# A nanobody against a bacterial cupin protein

The starting design is a nanobody that meets its target with all three CDR loops and part of its framework. The target is an (S)-ureidoglycine aminohydrolase cupin domain-containing protein from Actinomycetota. All structures and effects on binding here are computed, not measured, and may be mistaken.

Target sequence: MSLIQFQDLKDMSAAVDVPIPDSNTHVRMHRLHTWDNGTSVMIVDFPPGWSRPFSGSYVCAEEFLVFEGELHMSGDVIVAGDHTWVPPNSLREGAFTPNGAHALAWFYGAPDWVRSIDEVGKISQIRTHINDVDSGPIRHEGANGIVGKTLKVSPGEYHVEQKCEIINIIERTWSLHSPGEVLNLSGQEIVRFSE

Starting nanobody: EVQLVESGGGVVQPGGSLRLSCVASRIDVSYRYMAWYRQTPGNQRDWLATILDDDSTDYADSVKGRFTVSRDNAKNTVYLQMNSLRPEDTALYYCRDLNKRYWGQGTLVTVSS

Numbering runs sequentially along each chain rather than following an antibody scheme.

The nanobody's CDR2 residues Thr50, Leu52 and Asp58 gather around target His140, while Tyr33 in CDR1 and Asp53 in CDR2 hydrogen-bond to target Asn144. CDR3 lies along the target strand bearing Ile126 and Arg127, and its Arg101 forms a salt bridge with target Asp82. Framework residues Tyr37, Gln44 and Trp47 rest against the target stretch from Val133 to Pro137.

Each variant changes the current lead, which at first is this design.

## Variant 1

Q: What does changing threonine 50 to serine in CDR2 do?

A: The modelled interaction stays about the same, so the lead stands. Serine keeps the hydroxyl, the hydrogen bond and the close contact with target His140, suggesting that threonine's methyl adds little. Elsewhere, binder Asn99 loses its hydrogen bond to target Ser124.

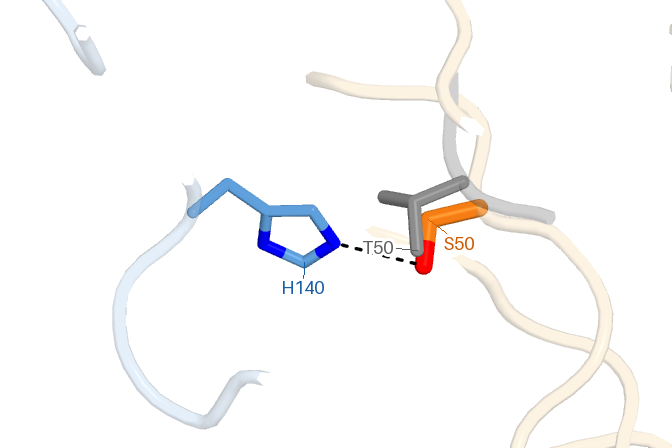
Threonine 50 to serine beside target His140, with the old side chain gray, the new one orange and target residues blue. In every panel, a dashed line is a polar contact in that particular model; only those that persist from model to model count as bonds in the text.

## Variant 2

Q: How does CDR3 take arginine 96 to leucine, leucine 98 to isoleucine and asparagine 99 to phenylalanine?

A: The calculation disfavors the set. In the lead, Arg96 grazes target Arg127 and Thr128, Leu98 pairs its backbone with target Arg127, and Asn99 contacts target Ser124 and Ile126. The variant cannot be placed reliably, so its new contacts are unknown.

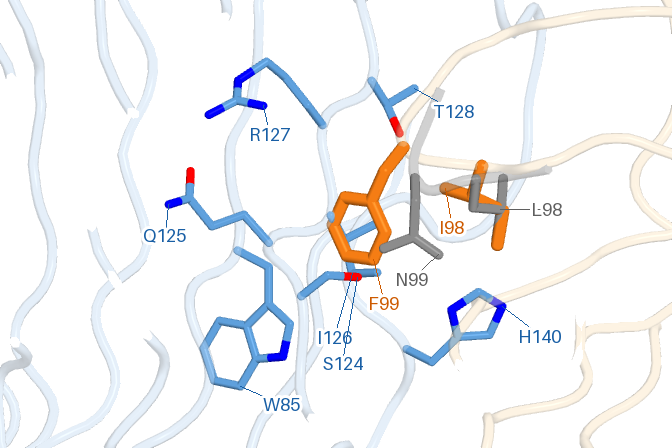
Asparagine 99 to phenylalanine and leucine 98 to isoleucine, overlaid on the earlier pose near target Ser124, Ile126 and Arg127.

## Variant 3

Q: What about leucine 52 to isoleucine and aspartate 53 to serine in CDR2, with leucine 98 to glutamate in CDR3?

A: Together they are expected to hurt. The original residues touch target His140 and Ala143, Asn144, and Arg127, respectively. No dependable binding arrangement emerges, and no single change can be blamed.

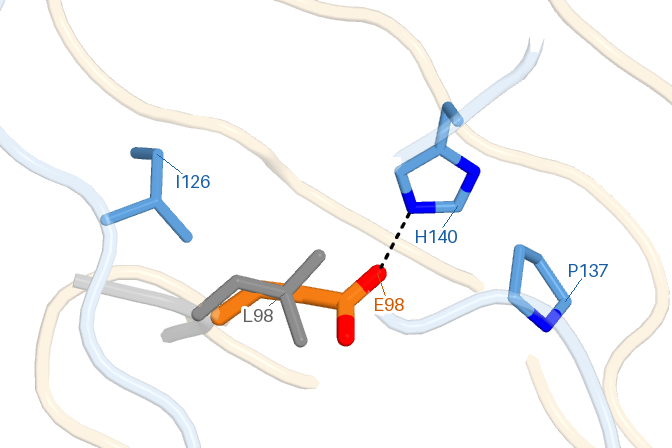
Leucine 98 to glutamate near target Ile126, Pro137 and His140.

## Variant 4

Q: What follows from tyrosine 33 to arginine, threonine 50 to tryptophan and arginine 101 to tyrosine, one in each CDR?

A: The modelled interaction gets weaker. All three originals donate or accept hydrogen bonds, with target Asn144, His140 and the Val77 backbone, respectively. Tryptophan may be too large for threonine's place, but the variant's position is too uncertain to tell.

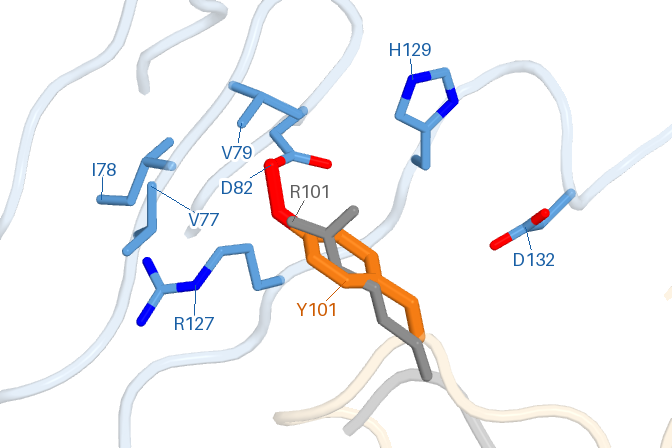
Arginine 101 to tyrosine near target Val77, Asp82 and Arg127.

## Variant 5

Q: How does aspartate 58 to tryptophan in CDR2 fare?

A: It is computed to be unfavorable. Asp58 lies against target His140, and with tryptophan the model finds no convincing fit. A large ring may crowd a spot that suits a small acid.

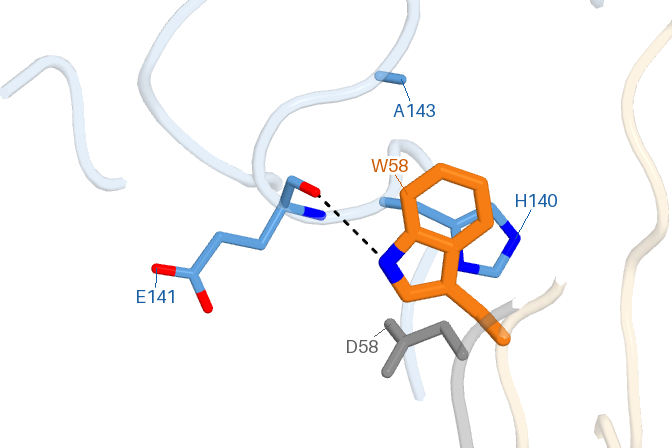
Aspartate 58 to tryptophan near target His140, Glu141 and Ala143.

## Variant 6

Q: What does arginine 101 to tyrosine in CDR3 do alone?

A: It is expected to hurt. Arg101 pairs with target Asp82 and hydrogen-bonds to the backbone of target Val77. Tyrosine leaves the docking uncertain, perhaps because its rigid ring is a poor substitute for a flexible polar side chain here.

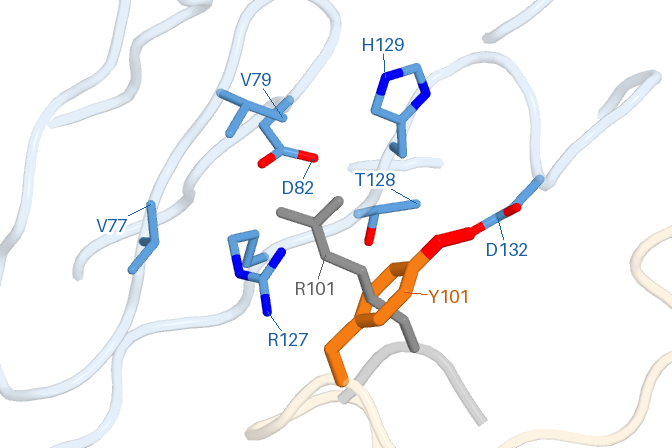
Arginine 101 to tyrosine among target Val77, Asp82, Arg127 and Asp132.

## Variant 7

Q: What happens with tyrosine 33 to isoleucine in CDR1, plus arginine 96 to alanine and lysine 100 to tyrosine in CDR3?

A: The combination is disfavored by the calculation and has no trustworthy placement. Tyr33 touches target Ile126 and Asn144, whereas Arg96 only brushes the target and Lys100 makes no lasting contact. Losing the ring at 33 is a plausible cause, though it is not tested alone.

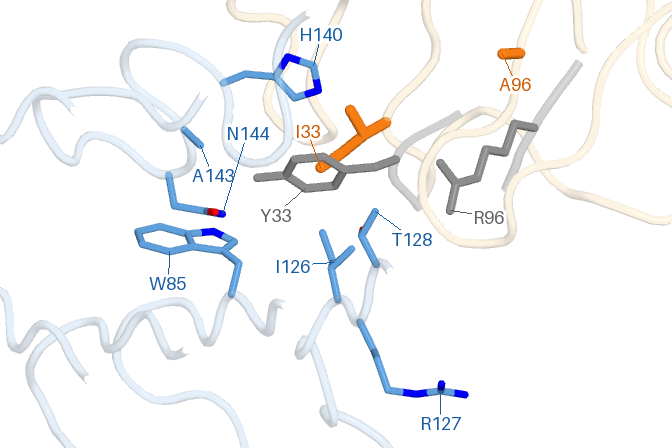
Tyrosine 33 to isoleucine and arginine 96 to alanine near target Ile126, Arg127 and Asn144.

## Variant 8

Q: What is the effect of leucine 52 to tyrosine in CDR2?

A: The modelled interaction weakens. Leu52 nestles against target His140 and Ala143, while the tyrosine variant settles into no clear arrangement. The site may be particular about side-chain shape.

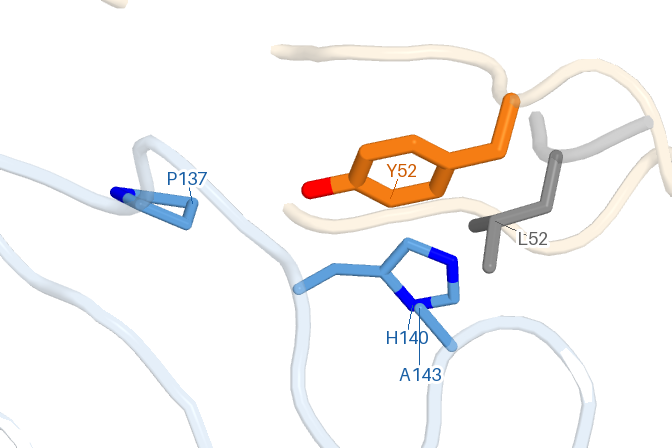
Leucine 52 to tyrosine near target Pro137, His140 and Ala143.

## Variant 9

Q: How do tyrosine 31 to lysine and tyrosine 33 to arginine in CDR1 fare with leucine 52 to arginine in CDR2?

A: They are computed to be unfavorable. Tyr31 only skims target Lys122, but Tyr33 and Leu52 cover nonpolar surface on target Ile126 and Ala143. Positive charges may suit that surface poorly, although no reliable structure confirms this.

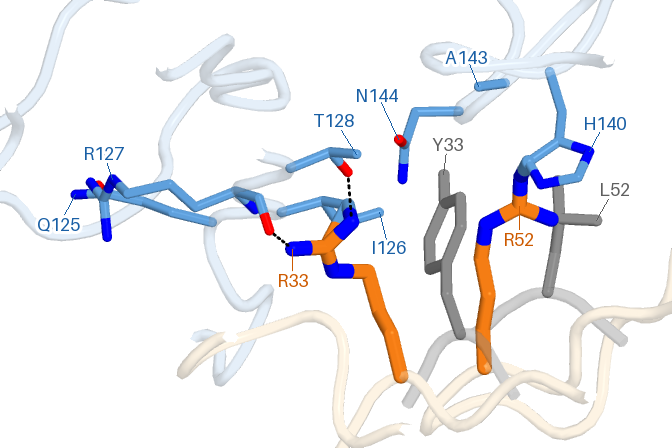
Tyrosine 33 to arginine and leucine 52 to arginine near target Ile126, His140 and Ala143.

## Variant 10

Q: And aspartate 53 to tryptophan in CDR2?

A: The calculation disfavors it, leaving the starting design as the lead. Asp53 hydrogen-bonds to target Asn144, and tryptophan has no side-chain oxygen to accept such a bond. That loss or the added bulk could explain why the variant lacks a credible placement.

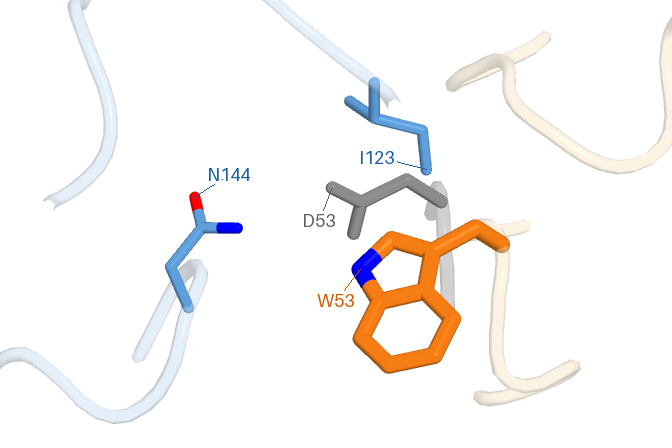
Aspartate 53 to tryptophan near target Ile123 and Asn144.

## Variant 11

Q: What does lysine 100 to tyrosine in CDR3 do by itself?

A: It is expected to help, and this variant becomes the current lead. Neither residue holds a consistent contact with the target. Binder Arg101 gains a salt bridge with target Asp76, while Asn99 loses its bond to target Ser124. The benefit may therefore be indirect, through how the loop sits.

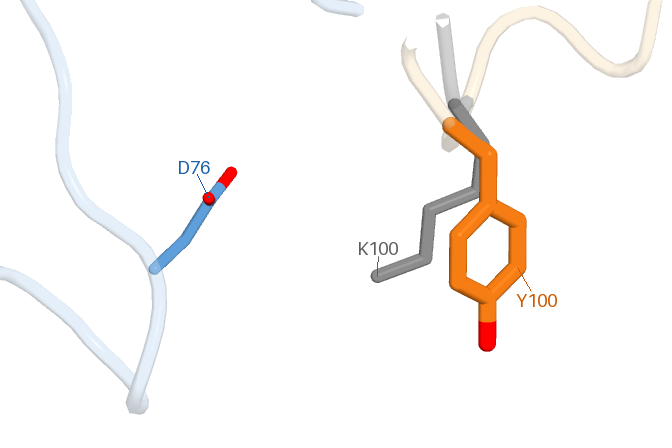
Lysine 100 to tyrosine, shown with target Asp76.

## Variant 12

Q: What comes of tyrosine 33 to tryptophan in CDR1, with leucine 98 to glutamate and arginine 101 to asparagine in CDR3?

A: The modelled interaction gets much stronger, and all three changes join Tyr100 in the new lead.

Trp33 gives up tyrosine's hydrogen bond to target Asn144 but spreads its larger ring across target Trp85, Ile126, Arg139, His140 and Ala143. Glu98 trades leucine's contacts with target Ile126 and Arg127 for a hydrogen bond to target His140. Asn101 hydrogen-bonds to target Asp132, abandoning arginine's links to target Asp76, Val77 and Asp82 but also removing a positive charge close to target Arg127.

Target His140 also gains contact with binder Trp47 and a hydrogen bond from binder Asp58, while some framework contacts with target Val133 and Asp134 disappear. A fuller enclosure of the histidine may drive the gain, but no change earns individual credit. Glu98 also appears in the disfavored variant 3, so its company seems to matter.

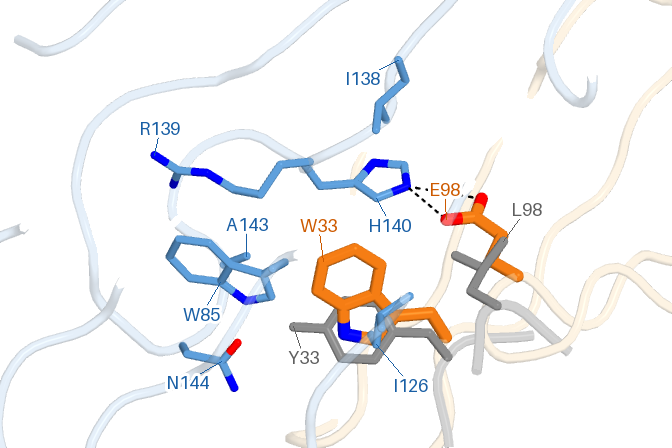
Tyrosine 33 to tryptophan and leucine 98 to glutamate near target Trp85, Ile126, Arg139 and His140.

## Variant 13

Q: How does the current lead respond to threonine 50 to valine in CDR2?

A: The change is expected to hurt badly and is dropped. Valine, similar in shape but lacking the hydroxyl, still touches target His140 without hydrogen-bonding to it. Binder Asp58 loses its hold on that histidine too. Since serine is tolerated in the starting design, the hydroxyl appears to be what counts.

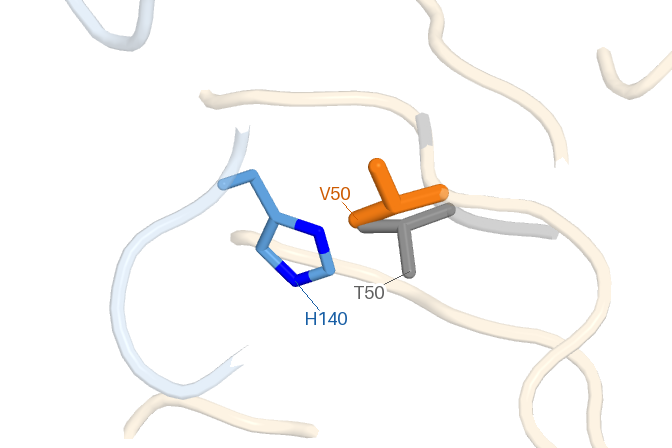
Threonine 50 to valine beside target His140.

## Variant 14

Q: What about leucine 52 to isoleucine in CDR2, this time alone?

A: It is computed to be unfavorable, so leucine stays. Isoleucine keeps the contact with target Ala143 but loses the one with target His140. Branching closer to the backbone probably fits less well, despite the equal size.

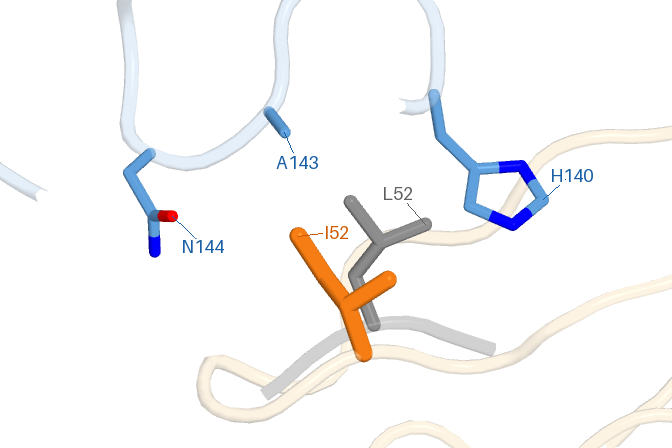
Leucine 52 to isoleucine near target His140, Ala143 and Asn144.

## Variant 15

Q: What does asparagine 99 to serine in CDR3 do?

A: The calculation is essentially indifferent, and the lead is unchanged. Asn99 rests on target Ile126, while the shorter serine only grazes target Ile126 and Arg127. This contact seems to contribute little.

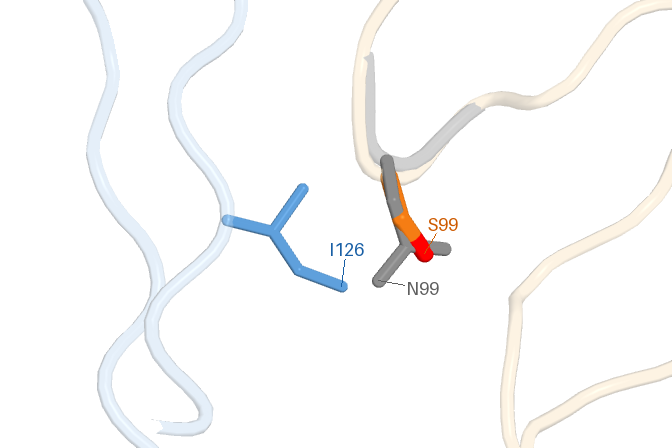
Asparagine 99 to serine beside target Ile126.

## Variant 16

Q: How does tyrosine 100 to arginine in CDR3 fare?

A: It is favored by the calculation and carried forward. Tyrosine has no persistent target partner, whereas arginine forms a salt bridge with target Asp76, which binder Arg101 engaged before variant 12. The original lysine made no such bridge, so arginine's reach or the altered surroundings may matter as well as charge.

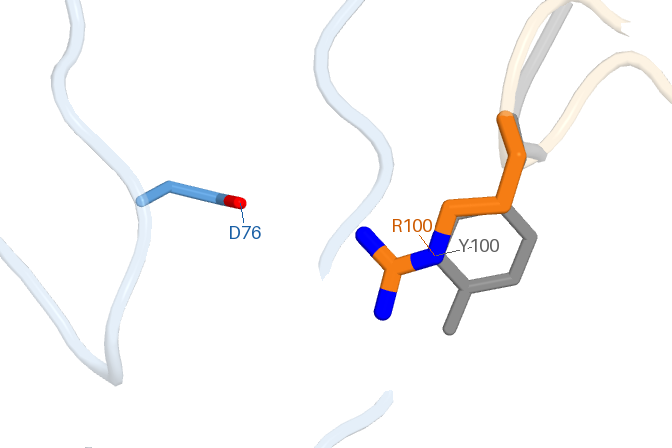
Tyrosine 100 to arginine beside target Asp76.

## What this target wants from a binder

The best design is variant 16, which differs from the start by Trp33, Glu98, Arg100 and Asn101. Its modelled interface is well defined, and its predicted binding is much stronger.

Final nanobody: EVQLVESGGGVVQPGGSLRLSCVASRIDVSYRWMAWYRQTPGNQRDWLATILDDDSTDYADSVKGRFTVSRDNAKNTVYLQMNSLRPEDTALYYCRDENRNYWGQGTLVTVSS

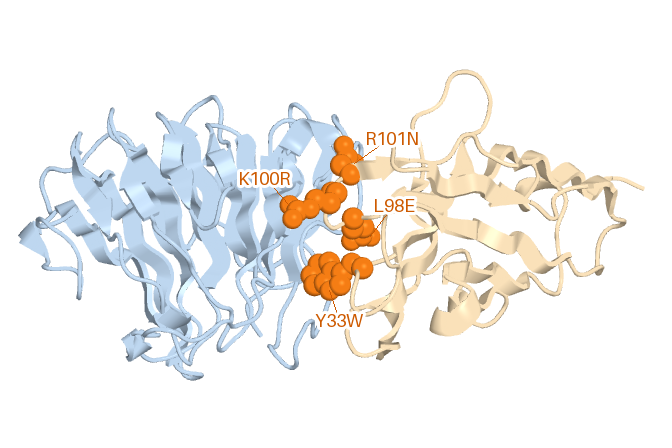
The final complex, with the target pale blue, the nanobody pale orange and side chains that differ from the start as orange spheres.

The predictions favor surrounding target His140 with both polar and nonpolar partners. The clearest preferences are a small hydroxyl side chain at binder position 50 and leucine at 52. Acids at 58 and 98 hydrogen-bond to the histidine, while Trp47 and Trp33 lie against it, the latter also covering target Trp85 and Ile126.

Around that center, they favor Asp53 facing target Asn144, Arg100 facing target Asp76 and Asn101 facing target Asp132. Trp33, Glu98 and Asn101 are supported only as a group, and position 99 accepts serine as well as asparagine.

The calculations argue against removing the hydroxyl at 50, swapping leucine 52 for isoleucine or tyrosine, and placing tryptophan at 53 or 58 or tyrosine at 101. Nonaromatic residues at 33 also fare poorly, though they are tested only in combinations.